Target, a NUDIX hydrolase from Dyadobacter: MRVRACGICIRDERILMVRHQLYGADEPFWSPPGGGVQLGEPTTLALVREIAEETGLKAEVGRLLFVNEHIQLPLHAIELFFEVLQFQGDITTGIDPELAAGEQIIEDVAFLAIDEIKRLKPTQVHSLFTNLNSLQDIFEINKYIPAN

Starting design, a 79-residue minibinder: GIRARRKAALLRTRAGIGREDFTMQTLLDAVAKIFGPRSPAAKALLDALDLHKANPGAKDPERFKQFARFFVNRLIRQQ

Predicted complex (target, then binder):
Amino acid sequence: MRVRACGICIRDERILMVRHQLYGADEPFWSPPGGGVQLGEPTTLALVREIAEETGLKAEVGRLLFVNEHIQLPLHAIELFFEVLQFQGDITTGIDPELAAGEQIIEDVAFLAIDEIKRLKPTQVHSLFTNLNSLQDIFEINKYIPAN
Amino acid sequence: GIRARRKAALLRTRAGIGREDFTMQTLLDAVAKIFGPRSPAAKALLDALDLHKANPGAKDPERFKQFARFFVNRLIRQQ
Repeated sequence: MRVRACGICIRDERILMVRHQLYGADEPFWSPPGGGVQLGEPTTLALVREIAEETGLKAEVGRLLFVNEHIQLPLHAIELFFEVLQFQGDITTGIDPELAAGEQIIEDVAFLAIDEIKRLKPTQVHSLFTNLNSLQDIFEINKYIPAN
Repeated sequence: GIRARRKAALLRTRAGIGREDFTMQTLLDAVAKIFGPRSPAAKALLDALDLHKANPGAKDPERFKQFARFFVNRLIRQQ
């Protein structure tokens, strides 16, 4: 079982997104910043750490918005999505400090408008965006997105 | 180096990449056995798999095979 903390960081009708290289150089995967919660680590502090590591921003974490569950054995992940109330600094494309330079999967960090997200292929963006018409729809997700 | 190439060849063989019995479990087991269950490589695989699972195409077996080949190739370039 894995727990991830993810942040919804919106500014000027754009959402903070991290571009990952999972499938090859020409196949981006965009997702909100976030990562695994370590044993003994408070979840909101894990999110602050992940946002700083991935984007360079200092974040003030707000309320829990919804929970997203993924099951495909042997993996079972719970993603906790938090509102980010404020964030400061300039975007710096981050690194995973536990990985060597060539092991880095993060390619870019950007604030994307909903129209930019909709121009991506559905398989190039986190599944939470598949049926969104606006970024405000994120705040209306009904607490729990079940597996499958 | 030579050790990295041997580990890469061993990883592909133990995971079963390109074989009918290749699964997410066999990839996880192979990385843990070759590099260690708490290694940076094992952590990197888990972090990347979490992102893969959030992809709407994650249920497609060909998508997972593409992920696995790219992950292994990336790992080889570092070792």

The binder's third helix lay across the target's R2, R4, H20 and H70, while its fourth helix faced the target loop around L22 and Y23. Its second helix met the target's P74 and L75. All structures and outcomes were obtained by computation, and none was measured experimentally.

## Trial 1: L28K

Binder L28, in the second helix, rested against target P74 and L75. The predicted effect of L28K on target engagement was a large reduction from the starting design, which remained the working design. The variant could not be placed reliably on the target, possibly because a charged side chain suited this nonpolar patch poorly.

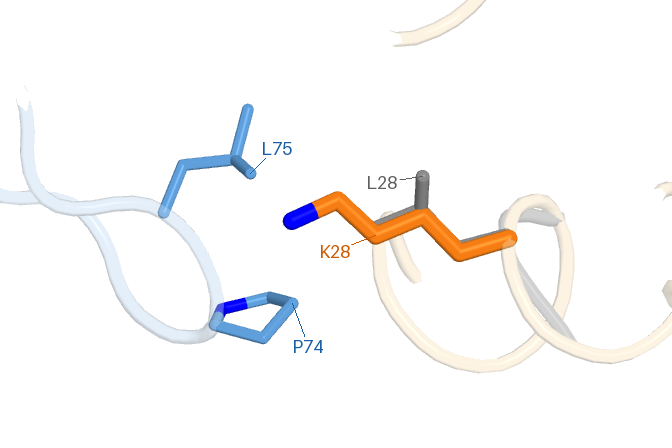
L28K laid onto the earlier pose beside target P74 and L75, with the old side chain gray, the new one orange and target residues blue. Here and below, any dashes link polar atoms that lie close in one sampled model; the text follows the consensus of the predictions, so the two can differ.

## Trial 2: P40E

Binder P40, in the third helix, only grazed target E98 and L99. With P40E, predicted binding held steady, and the mutation was not kept. The glutamate found no lasting partner, suggesting a peripheral position.

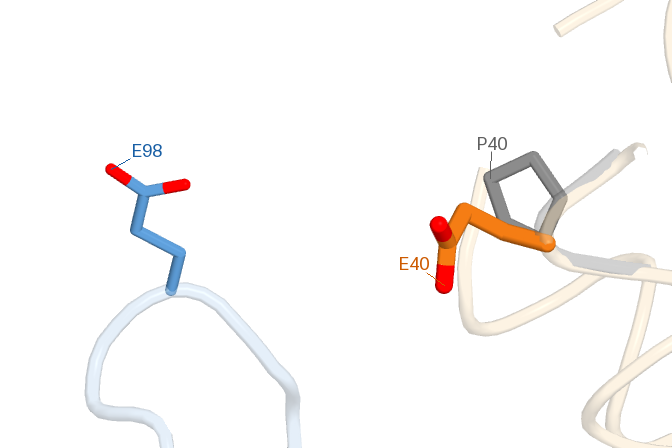
P40E with target E98.

## Trial 3: Q66R

Binder Q66, in the fourth helix, lay against target Y23 and hydrogen-bonded to its backbone and to target E27. Modelled binding strength was higher for Q66R, which became the working design. The arginine formed a salt bridge with E27, and binder R63 gained contact with target T123. Pairing the acid with a positive charge probably outweighed the lost backbone bond.

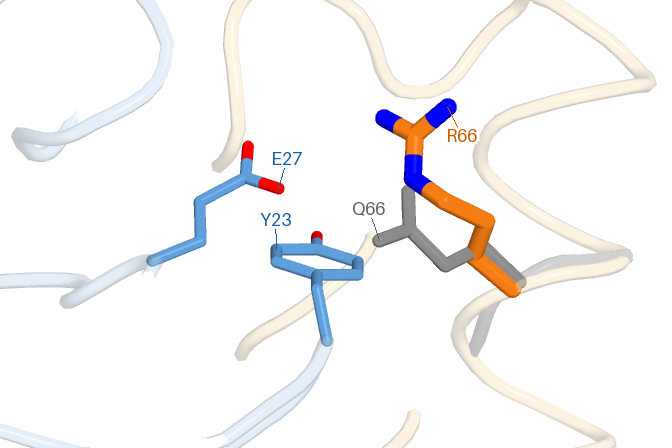
Q66R with target Y23 and E27.

## Trial 4: F67Y

Binder F67, in the fourth helix, packed against target L22 and Y23. The F67Y variant was predicted to be a worse binder than the working design and was dropped. Its contacts were unchanged and did not explain the loss, although the added hydroxyl may have been costly to bury.

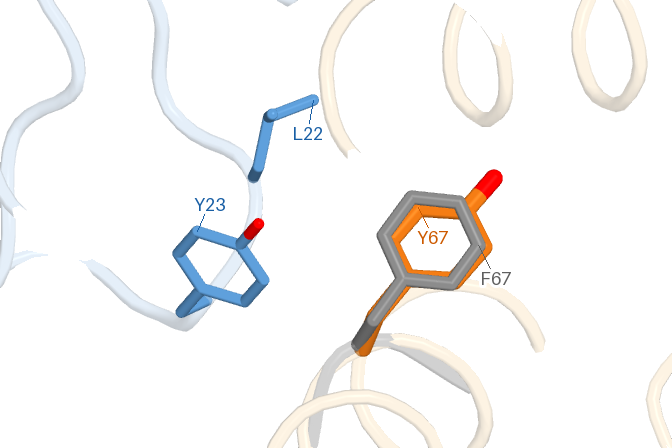
F67Y with target L22 and Y23.

## Trial 5: K53L

Binder K53, in the third helix, lay against target H70, Q72 and L75, with a backbone hydrogen bond to H70. When K53L was applied, binding was expected to strengthen, and the mutation joined Q66R in the working design. Leucine kept the same partners; binder Q78 gained target L99, while binder L28 lost target L75. A nonpolar side chain probably provided the packing without the cost of partly burying a charge.

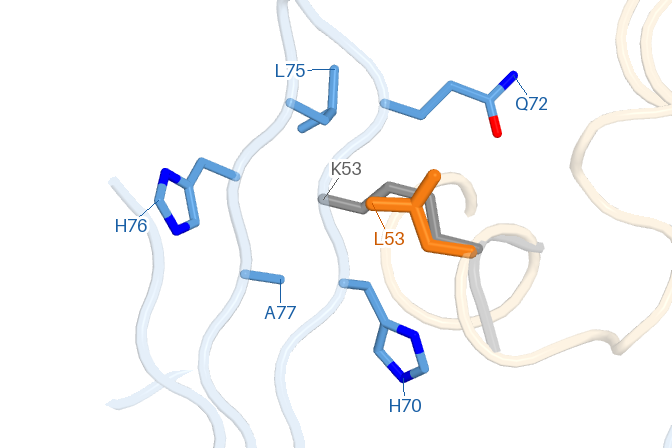
K53L with target H70, Q72 and L75.

## Trial 6: F70N

Binder F70, in the fourth helix, covered the target stretch from Q21 to G24. Carrying F70N, the binder was predicted to bind about as strongly as the working design, which stood. Asparagine packed less extensively but hydrogen-bonded to the backbone of target Q21, L22 and G24. These bonds, along with new ones from binder R74, may have offset the lost packing.

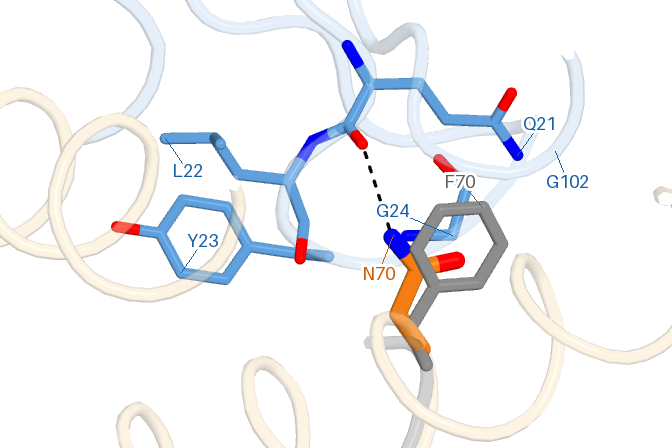
F70N with target Q21, L22, Y23 and G24.

## Trial 7: M24I

Binder M24, in the second helix, touched target Q72, P74 and L75. M24I left predicted engagement comparable to the working design and was not retained. Isoleucine reached the same residues, although binder L28 lost target P74. Either nonpolar shape apparently served.

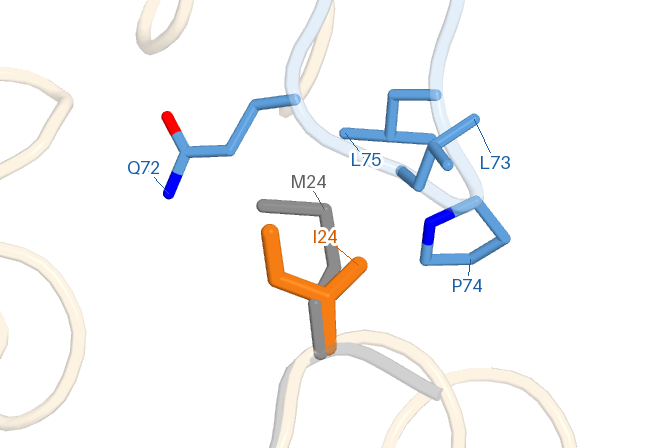
M24I with target Q72, P74 and L75.

## Trial 8: L53M

Binder L53 sat against target H70, Q72 and L75. Computed binding held level with L53M, so leucine stayed. Methionine preserved these contacts, and binder L28 and L46 picked up target L75 to no evident benefit. Nonpolar character seemed to matter more than exact shape.

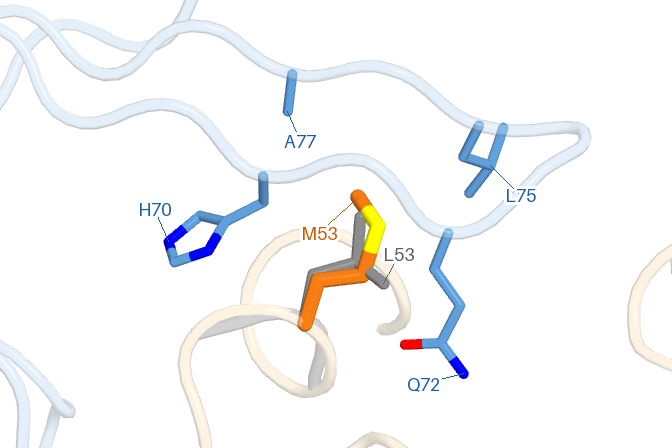
L53M with target H70, Q72 and L75.

## Trial 9: L28I

Binder L28 now touched only target P74. Predicted binding strength for L28I was level with the working design, which was unchanged. Isoleucine kept that contact and, unlike lysine, preserved the nonpolar surface, which probably explained the tolerance.

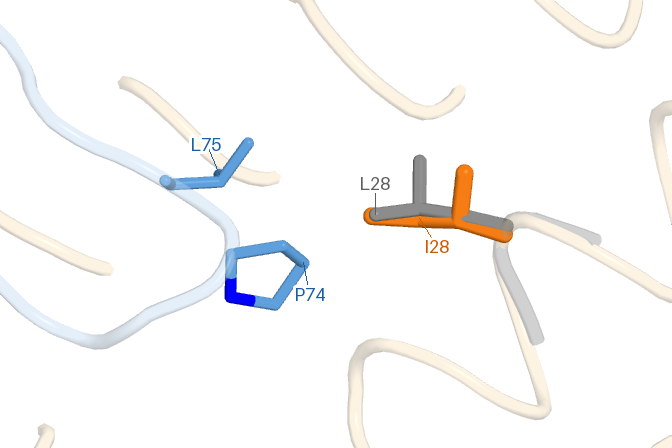
L28I with target P74 and L75.

## Trial 10: G16R

Binder G16, in the first helix, had no stable contact with the target. The G16R variant was predicted to be a better binder and became the working design. Arginine also made no stable contact, and binder R77 lost target E103, so the contacts did not explain the gain. Replacing a flexible glycine may have steadied the helix.

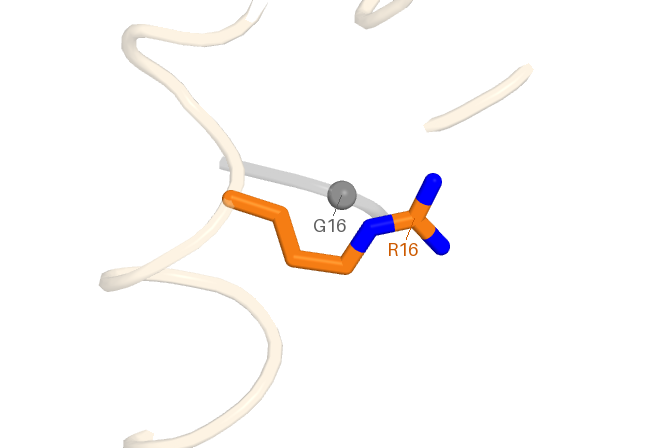
G16R, with no target residue near enough to draw.

## Trial 11: A54D

Binder A54, in the third helix, touched target H70 and H126, and its backbone hydrogen-bonded to target S127. With A54D applied, binding was expected to remain much the same, and alanine was retained. Aspartate kept the backbone bonds and added a salt bridge to target R4 and a hydrogen bond to H70. It also approached target E79, whose like charge may have cancelled those gains.

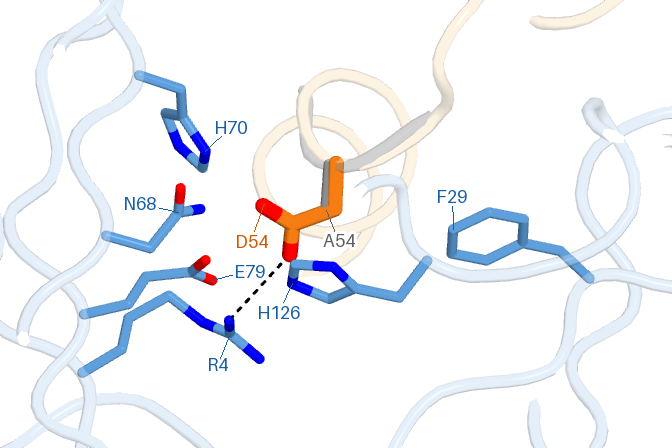
A54D with target R4, H70, E79 and H126.

## Trial 12: L53M

The leucine facing target H70, Q72 and L75 was again replaced by methionine, now with G16R present. The binder was predicted to bind about as strongly, and the mutation was not kept. Methionine held the same partners and binder L28 regained target L75, as in the earlier trial.

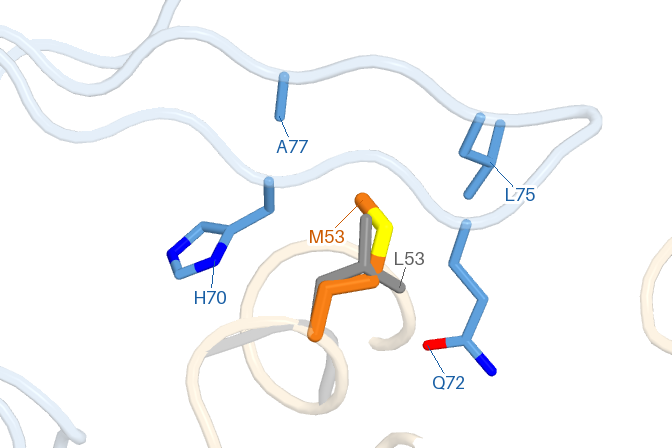
L53M in the G16R background, with target H70, Q72 and L75.

## Trial 13: F70H

Binder F70 still lay along target Q21 to G24. F70H had little predicted effect on engagement and was set aside. Histidine maintained the packing and hydrogen-bonded to the backbone of target Q21, while binder R74 bonded to that of target Q104. This loop apparently accepted a polar ring as readily as a nonpolar one.

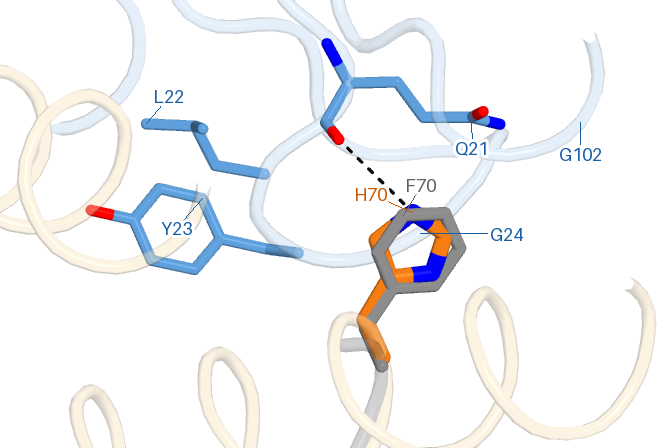
F70H with target Q21, L22, Y23 and G24.

## Trial 14: L53I

Binder L53, packed against target H70, Q72 and L75, was changed to isoleucine. Modelled binding held steady, leaving the working design in place. Isoleucine retained those contacts, though binder N55 no longer packed against target Y23. The result again suggested a site indifferent among similarly sized nonpolar residues.

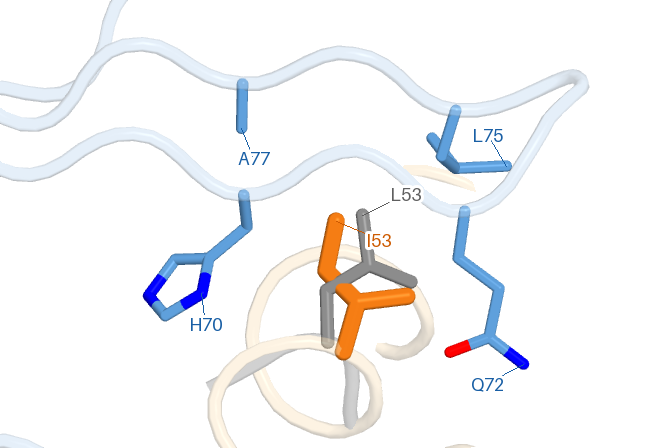
L53I with target H70, Q72 and L75.

## Trial 15: Q78Y

Binder Q78, at the end of the fourth helix, touched target L99. Computed binding strength for Q78Y was about level with the working design, so glutamine remained. Tyrosine lay against target A101 and G102 instead, and the contacts of binder L51 and R74 shifted. The mutation seemed merely to exchange one edge contact for another.

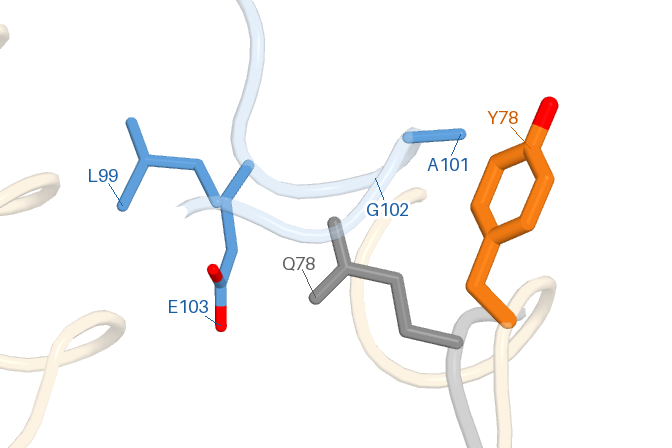
Q78Y with target L99, A101 and G102.

## Trial 16: L46F

Binder L46, in the third helix, leaned on target R2. The L46F variant was predicted to be about as good a binder as the working design and was not adopted. Phenylalanine kept R2 and also reached target L75, but the extra packing apparently added little.

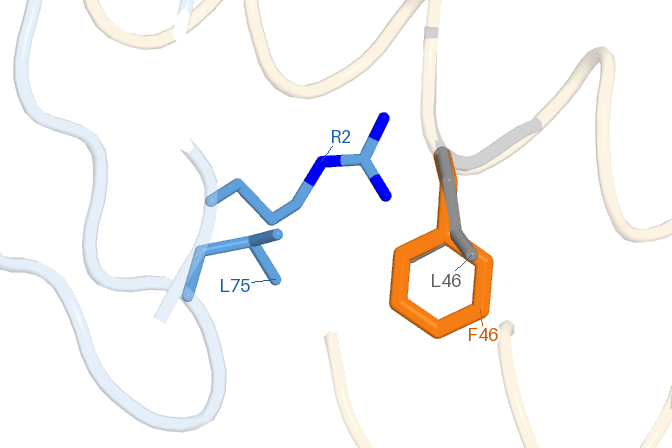
L46F with target R2 and L75.

## Trial 17: H52Y

Binder H52, in the third helix, packed against target Y23 and hydrogen-bonded to it. When H52Y was applied, binding was expected to weaken sharply, and the mutation was discarded. Tyrosine still touched Y23, but the hydrogen bond disappeared, as did the packing of binder N55 against Y23. The larger ring, lacking histidine's nitrogens, probably disrupted a closely fitted polar arrangement.

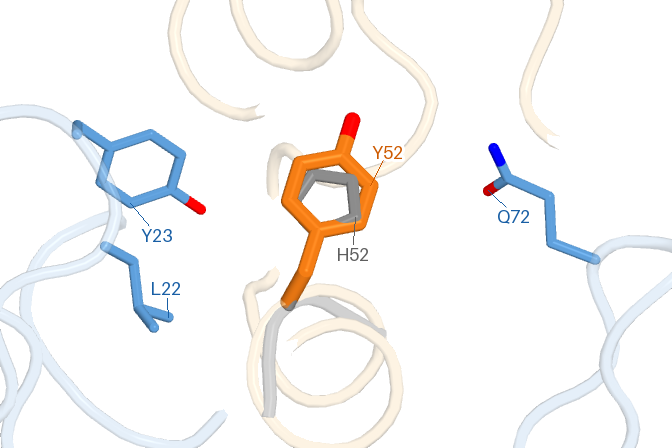
H52Y with target L22, Y23 and Q72.

## Trial 18: F70I

Binder F70, spanning target Q21 to G24, was replaced by isoleucine. The binder was predicted to bind about as strongly, and phenylalanine stayed. Isoleucine lost target Q21 and binder L51 lost target L22, while binder R66 gained a hydrogen bond to the backbone of target Y23. As with asparagine and histidine, the loop seemed not to require phenylalanine.

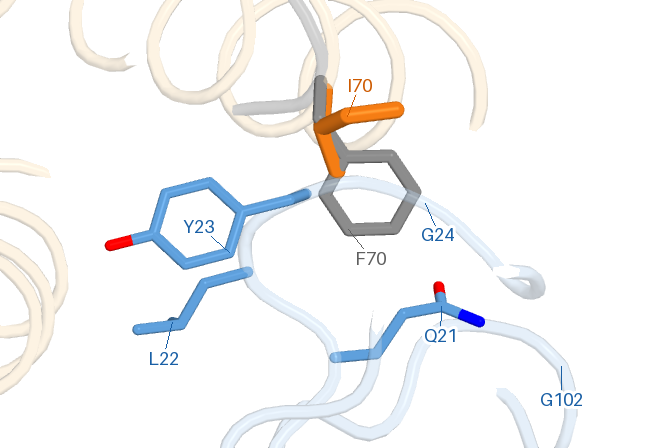
F70I with target Q21, L22, Y23 and G24.

## Final design

The best design carried G16R/K53L/Q66R: GIRARRKAALLRTRARIGREDFTMQTLLDAVAKIFGPRSPAAKALLDALDLHLANPGAKDPERFKRFARFFVNRLIRQQ

Its interface was modelled with confidence, and its predicted binding was far better than that of the starting design.

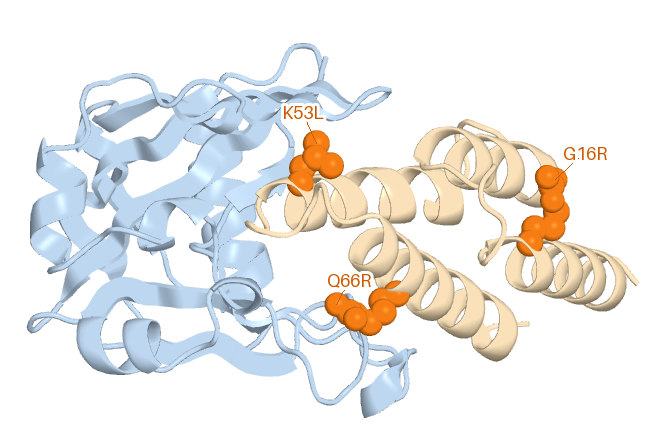
The final complex, with the target pale blue, the binder pale orange and the mutated side chains as orange spheres.

The predictions favored a close fit around target L22 and Y23, with a hydrogen-bonding histidine at binder position 52 and phenylalanine at 67; tyrosine was disfavored at both, especially 52. They favored arginine at binder position 66, joining binder R63 against target E27. Near target P74 and L75, they favored nonpolar side chains at binder positions 28 and 53, where shape mattered little and lysine was best avoided. Arginine was preferred to glycine at binder position 16, for no reason visible at the interface.

Binder D47 and D50 paired with target R2, and binder N55 hydrogen-bonded to target Y23 and T123, but none was varied. Binder position 70 accepted polar and nonpolar residues alike. Larger rings at binder positions 46 and 78 brought no predicted gain, nor did an acid at 54, beside target E79.